# Minibinder design on the helical face of a Panacea domain protein

The binder covers a mostly helical surface of the Antitoxin SocA-like Panacea domain-containing protein from Lactobacillales, where aromatic and aliphatic side chains lie among polar and charged ones. All structures and binding effects described here are computational predictions, not measurements.

Target sequence: MPKLKQLANYLVYSYENHTAARFGDNELKLQMLLYFAQRECLALVGEPLFEENFEGWEEGPVLPELHFFFEEDYDPFEPLEMKKLTEREQFILDRTVFAYGQYEGWYLSESARRETSWRKSRTGLAPAAAGPNLLELGDIREDAKKVRLYDTVFDVYLDELEEFEGEVLKP

Starting binder, 82 residues: HEELEKKLAELFQKREDWIEDNAGKMQRALEAMEEIRAAGGPNAEAELAFYQAEYDFLPLQLEHKLKANERQIAEVREALAQ

Modelled complex:
Amino acid sequence: MPKLKQLANYLVYSYENHTAARFGDNELKLQMLLYFAQRECLALVGEPLFEENFEGWEEGPVLPELHFFFEEDYDPFEPLEMKKLTEREQFILDRTVFAYGQYEGWYLSESARRETSWRKSRTGLAPAAAGPNLLELGDIREDAKKVRLYDTVFDVYLDELEEFEGEVLKP
Amino acid sequence: HEELEKKLAELFQKREDWIEDNAGKMQRALEAMEEIRAAGGPNAEAELAFYQAEYDFLPLQLEHKLKANERQIAEVREALAQ
């Protein structure tokens, strides 16, 4: 059983529990969330979450291995129970859903396409050209350095404190 | 009404499961940090930072999941009042 499929299945599970909404048949959003999960893992752990390489497709970073699952009638609820994910892997995926899950797939696509890793994979291609050049892991690691560990969670907390600048509310 | 009451019970059970699971993960993160501090080593600083980030995240994650659950409970309660 491919590890990547288990990671994707957990990400969908986490999203649905986090939002109380169905993830649906949304490959674009799933691919983008996995890109951000890989980047988050590089930021928090220093190692990749999975070994598969992203390709620089027109819509953004895409894992071809996962794309083929969708072409073969992928069912994210199909039992993939041969290997449980570690708590570390679960945390990375949960945190990614927490930070990015509420955004639409097209918005995540635009965000990913602004990053150096995707842009370098498209160098020398026409804007609408189909890849596939690889996103280099080193470039994703550099993009990860631009994201602080607490950016989405800590910045929200700081904004709440700033809203009460006249008086600081204590917990 | 019978199906809605069953749904409401499931929403409360899911809530309880999440609280218990979250507490377990927080306890294991604390235990991991304690072990890392005791063992030390060249990667201790990075490993402690990882588990601290997890420990800090878990209450925020639970809060969001509970808010979503509360909205579902409110919707079911409104439907039951019809």

On the target, one helix supplies E87, R88, Q90, F91, I92, D94, R95 and F98. The site also takes in L44 and V45, and a stretch from Y10 to the loop residue A20. Each round makes substitutions in the baseline, the best design so far, and is judged against it.

## The surface around target F91 and Q90

Round 1 examines F50->N, and the result is a large loss of predicted binding relative to the baseline. F50, on the binder's second helix, rests against target L44, V45, R88 and F91. With asparagine there, the binder cannot be placed reliably. A small amide is probably a poor substitute for a ring on this largely nonpolar patch.

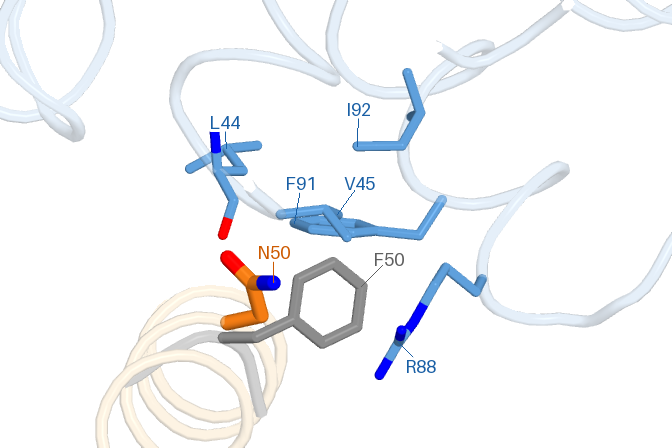
F50->N overlaid on the baseline pose near target L44, V45, R88 and F91, with the old side chain gray, the new one orange and target residues blue. Throughout, dashed lines are the polar contacts of just the one model drawn; some don't hold up in repeat predictions, and the text doesn't count them.

In round 2, K25->I appears to impair modelled binding severely. K25, on the binder's first helix, forms a hydrogen bond with target Q90, which an isoleucine side chain cannot do. The variant has no dependable docked structure, so the importance of that bond is an inference.

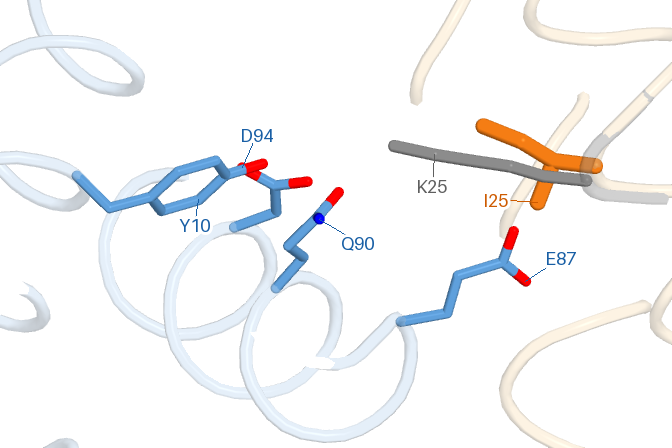
K25->I overlaid on the baseline pose near target E87, Q90 and D94.

Once E54->K is made in round 3, the predicted interaction is badly undermined. E54, on the binder's second helix, lies against target F91 and close to the like charge of target E87. Reversing the charge might seem to offer a salt bridge, yet no convincing complex emerges. Lysine may simply put another charge beside a nonpolar ring.

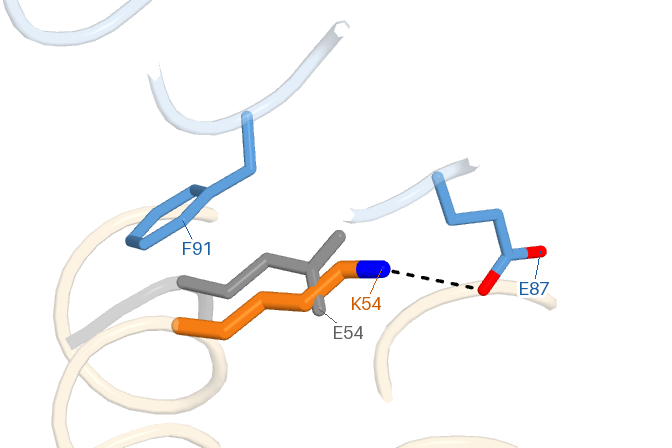
E54->K with target E87 and F91.

With E54->M in place in round 4, predicted binding rises. Methionine keeps the contact with target F91 and removes the negative charge near target E87. Taken with the lysine result, this suggests that the position prefers an uncharged, hydrophobic side chain. M54 enters the baseline.

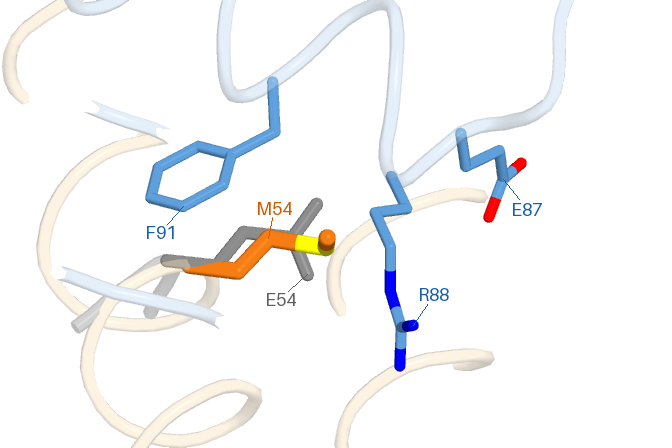
E54->M with target E87, R88 and F91.

## From the A20 loop to the central helix

Relative to the baseline, A68->W in round 5 makes the design a far poorer binder in the prediction. A68, on the binder's second helix, only grazes target N17 through A20. Tryptophan settles against target A20, but binder W18 and K65 stop packing against target N17, and binder R28 against target E87. The bulky ring probably disturbs the fit well beyond its own site.

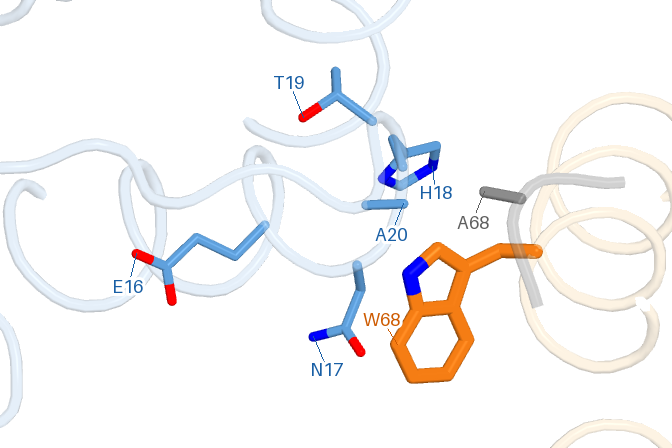
A68->W beside target N17, H18, T19 and A20.

In the presence of F57->W, in round 6, computed binding appears greatly diminished. F57 sits midway along the binder's second helix, touching target F91, D94, R95 and F98. The tryptophan variant finds no trustworthy placement. Although still aromatic, the larger indole may not fit the space that phenylalanine fills.

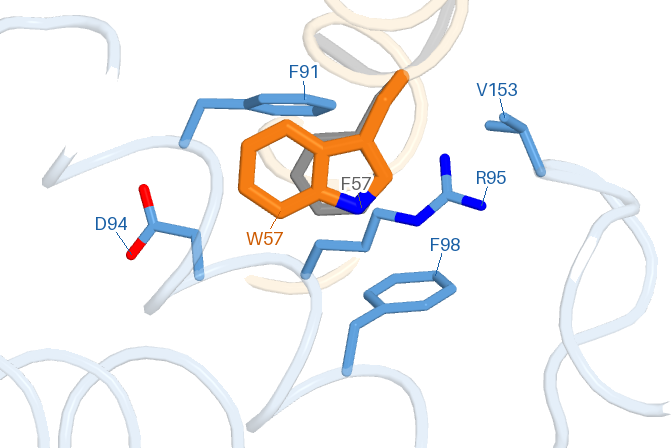
F57->W overlaid on the baseline pose among target F91, D94, R95 and F98.

Round 7 examines K25->D/Y51->R/A53->L/R71->S, and the result is a large predicted loss against the baseline. On the binder's second helix, R51 forms a salt bridge with target E87, where tyrosine only brushed target R88. L53 skims target L44 and F91, much as alanine skimmed F91, and S71 gives up a marginal contact with target T19. On the first helix, D25 loses the lysine's contacts with target E87 and Q90.

The binder shifts, bringing its M54 against target E87, while its R28 loses a salt bridge to that residue and its W18 leaves target N17. The new ion pair thus comes with the loss of an existing one, though no single substitution can be blamed.

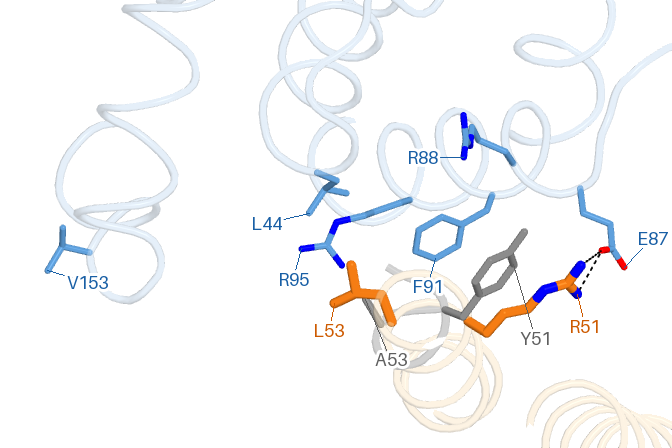
A53->L and Y51->R near target L44, E87, R88 and F91.

In round 8, F57->H appears to weaken predicted binding sharply. Histidine still lies against target F91 and R95 and adds a hydrogen bond to R95, but it no longer reaches D94 or F98. Binder F50 picks up target I92, while binder Q61 loses its hydrogen bond to target D94 and its contact with target H18, and binder K65 leaves target N17. The smaller, more polar ring seems to fill the site less well.

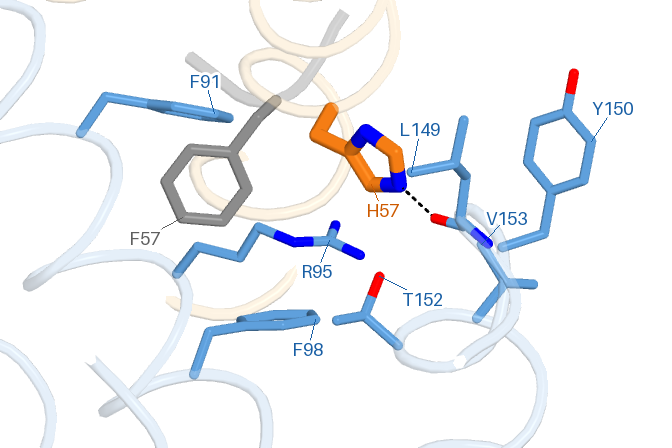
F57->H with target F91, R95 and F98.

## The polar edge around target N17 and H18

Once Q72->E is made in round 9, the modelled interaction stays about as it is in the baseline. Q72, toward the end of the binder's second helix, rests on target A20, and glutamate touches it more lightly. This peripheral contact seems to contribute little, and Q72 stays.

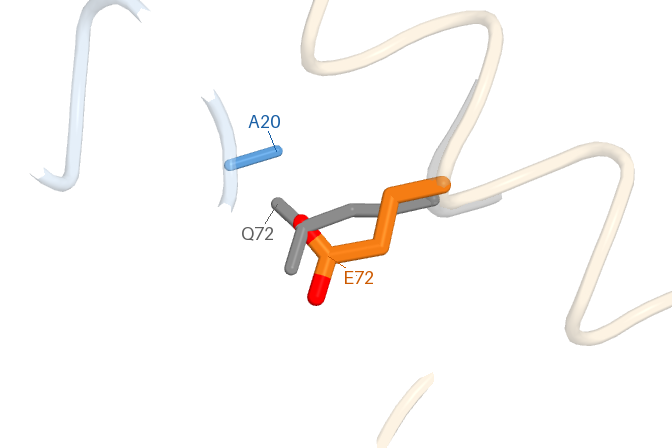
Q72->E beside target A20.

With K65->R in place in round 10, computed binding rises. K65, on the binder's second helix, lies against target N17 and H18. Arginine keeps the N17 contact and forms a salt bridge with target D94, plausibly because its longer, forked side chain reaches the carboxylate more easily. Target H18 also gains a hydrogen bond from binder H64 as it loses contact with binder Q61. R65 is carried forward.

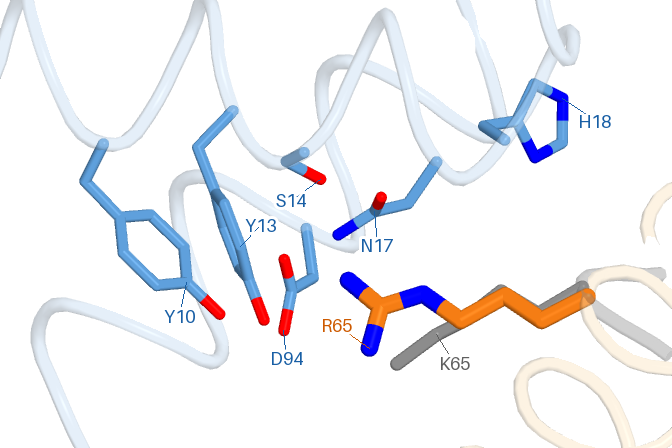
K65->R with target Y10, N17, H18 and D94.

## The hydrophobic center and a position off the interface

Relative to the baseline, M54->V in round 11 gives a roughly equivalent binder in the prediction. Valine sits against target F91 just as methionine does. Two differently shaped nonpolar side chains thus serve where glutamate and lysine fare worse, which points to hydrophobic character over exact shape. M54 is retained.

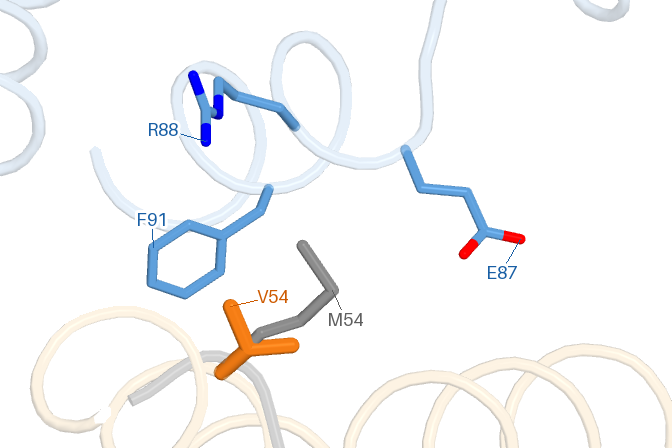
M54->V with target E87, R88 and F91.

In the presence of R37->K, in round 12, predicted binding appears essentially unaffected. Neither side chain at this position on the binder's first helix makes lasting contact with the target, and the charge is conserved. The baseline keeps R37.

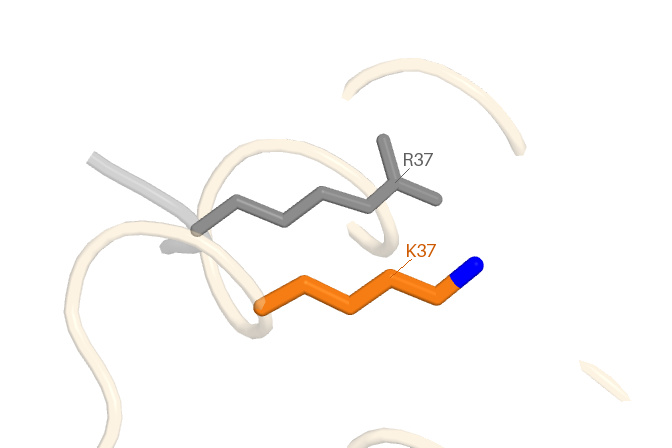
R37->K, with no target residue near enough to be drawn.

Round 13 examines F57->L, and the result is a large drop in modelled binding from the baseline. Leucine keeps only target F91 among the phenylalanine's partners. The binder moves, its Q61 parts from target D94, and its K25 no longer rests on target E87. Alongside tryptophan and histidine, this suggests that position 57 needs the size, flatness and nonpolar character of phenylalanine together.

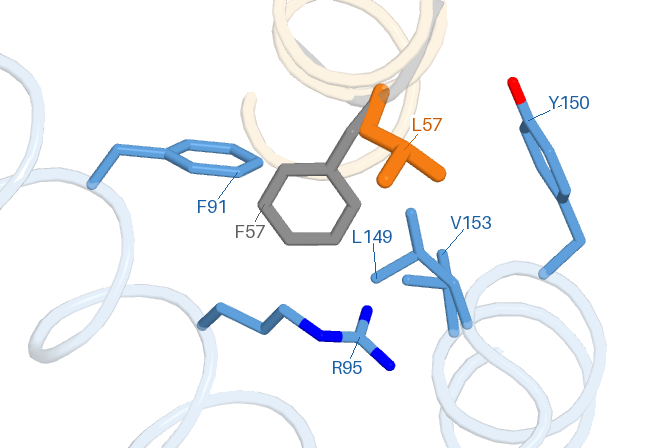
F57->L near target F91 and R95, with the baseline binder overlaid on the new pose.

## Around target H18, D94 and F98

In round 14, K7->Q/W18->F/Q61->N/H64->E appears to improve predicted binding. On the binder's first helix, position 7 stays clear of the target, and F18 lies against target N17 as tryptophan did. On the second, N61 keeps the glutamine's hydrogen bond to target D94 and adds one to target H18. E64 loses the histidine's hydrogen bonds to target H18 but still rests against H18 and F98.

Elsewhere, binder K14 and R65 gain hydrogen bonds to target N17 and Y10 respectively, and binder L60 meets target F98. This wider network may explain the gain, but the credit cannot be divided among the substitutions. All four enter the baseline.

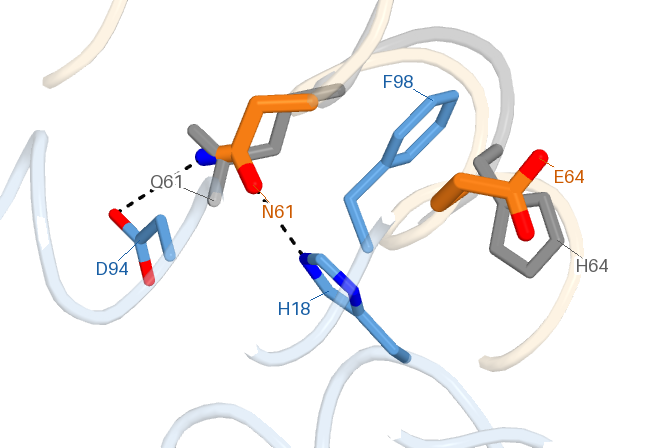
H64->E and Q61->N with target H18, D94 and F98.

Once K14->W/K25->D/N61->I/E64->F is made in round 15, the computed interaction is severely undermined. In the baseline, binder K14 hydrogen bonds to target N17, K25 to target Q90, and N61 to target H18 and D94, while E64 lies against target H18 and F98. The variant has no reliable bound arrangement. Putting hydrophobic side chains along this polar edge and reversing the charge at position 25 are both plausible causes, and the round cannot separate them.

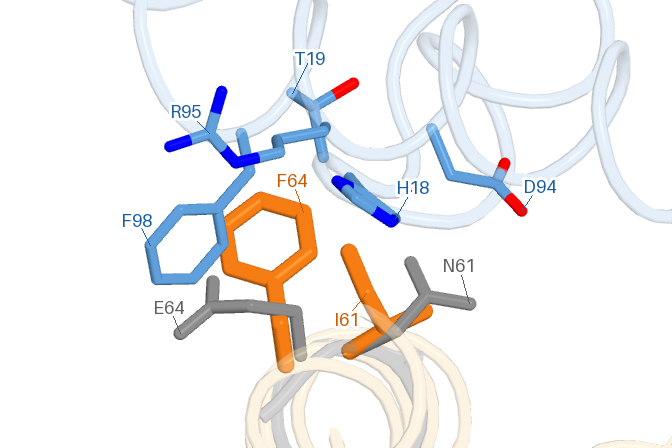
E64->F and N61->I overlaid on the baseline pose near target H18, D94 and F98.

## What the target wants from a binder

The best design is the round 14 baseline, carrying K7->Q/W18->F/E54->M/Q61->N/H64->E/K65->R. It is predicted to bind far better than the starting design, and its interface is modelled with confidence.

Best design: HEELEKQLAELFQKREDFIEDNAGKMQRALEAMEEIRAAGGPNAEAELAFYQAMYDFLPLNLEERLKANERQIAEVREALAQ

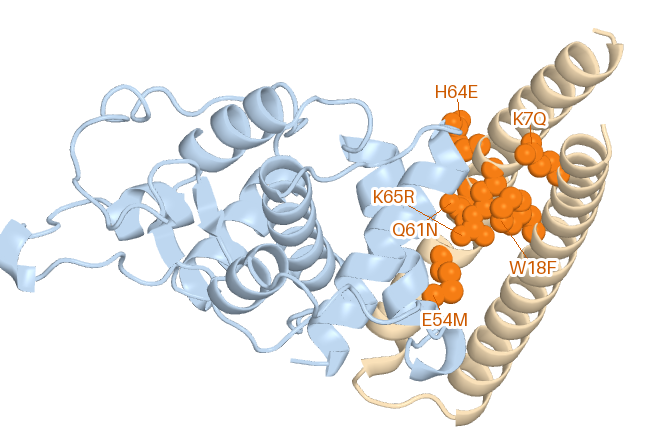
The whole final complex, with the target pale blue, the binder pale orange and side chains that differ from the start as orange spheres.

The predictions favor a hydrophobic center on the binder's second helix: F50 against target L44, V45, R88 and F91, methionine or valine at 54 against target F91, and phenylalanine at 57 between target F91 and F98.

Around that center they favor polar partners. Binder K25 hydrogen bonds to target Q90, R28 pairs with target E87, and R65 pairs with target D94. Binder N61 links target H18 and D94, although its benefit is seen only in combination, and R28 is never itself varied. Binder positions 37 and 72 tolerate the conservative changes tried.

The predictions disfavor asparagine at binder position 50, either charge at 54, tryptophan, histidine or leucine at 57, loss of the lysine at 25, and a bulky ring at 68. They give no reward for a new hydrogen bond or salt bridge when established contacts are lost along with it.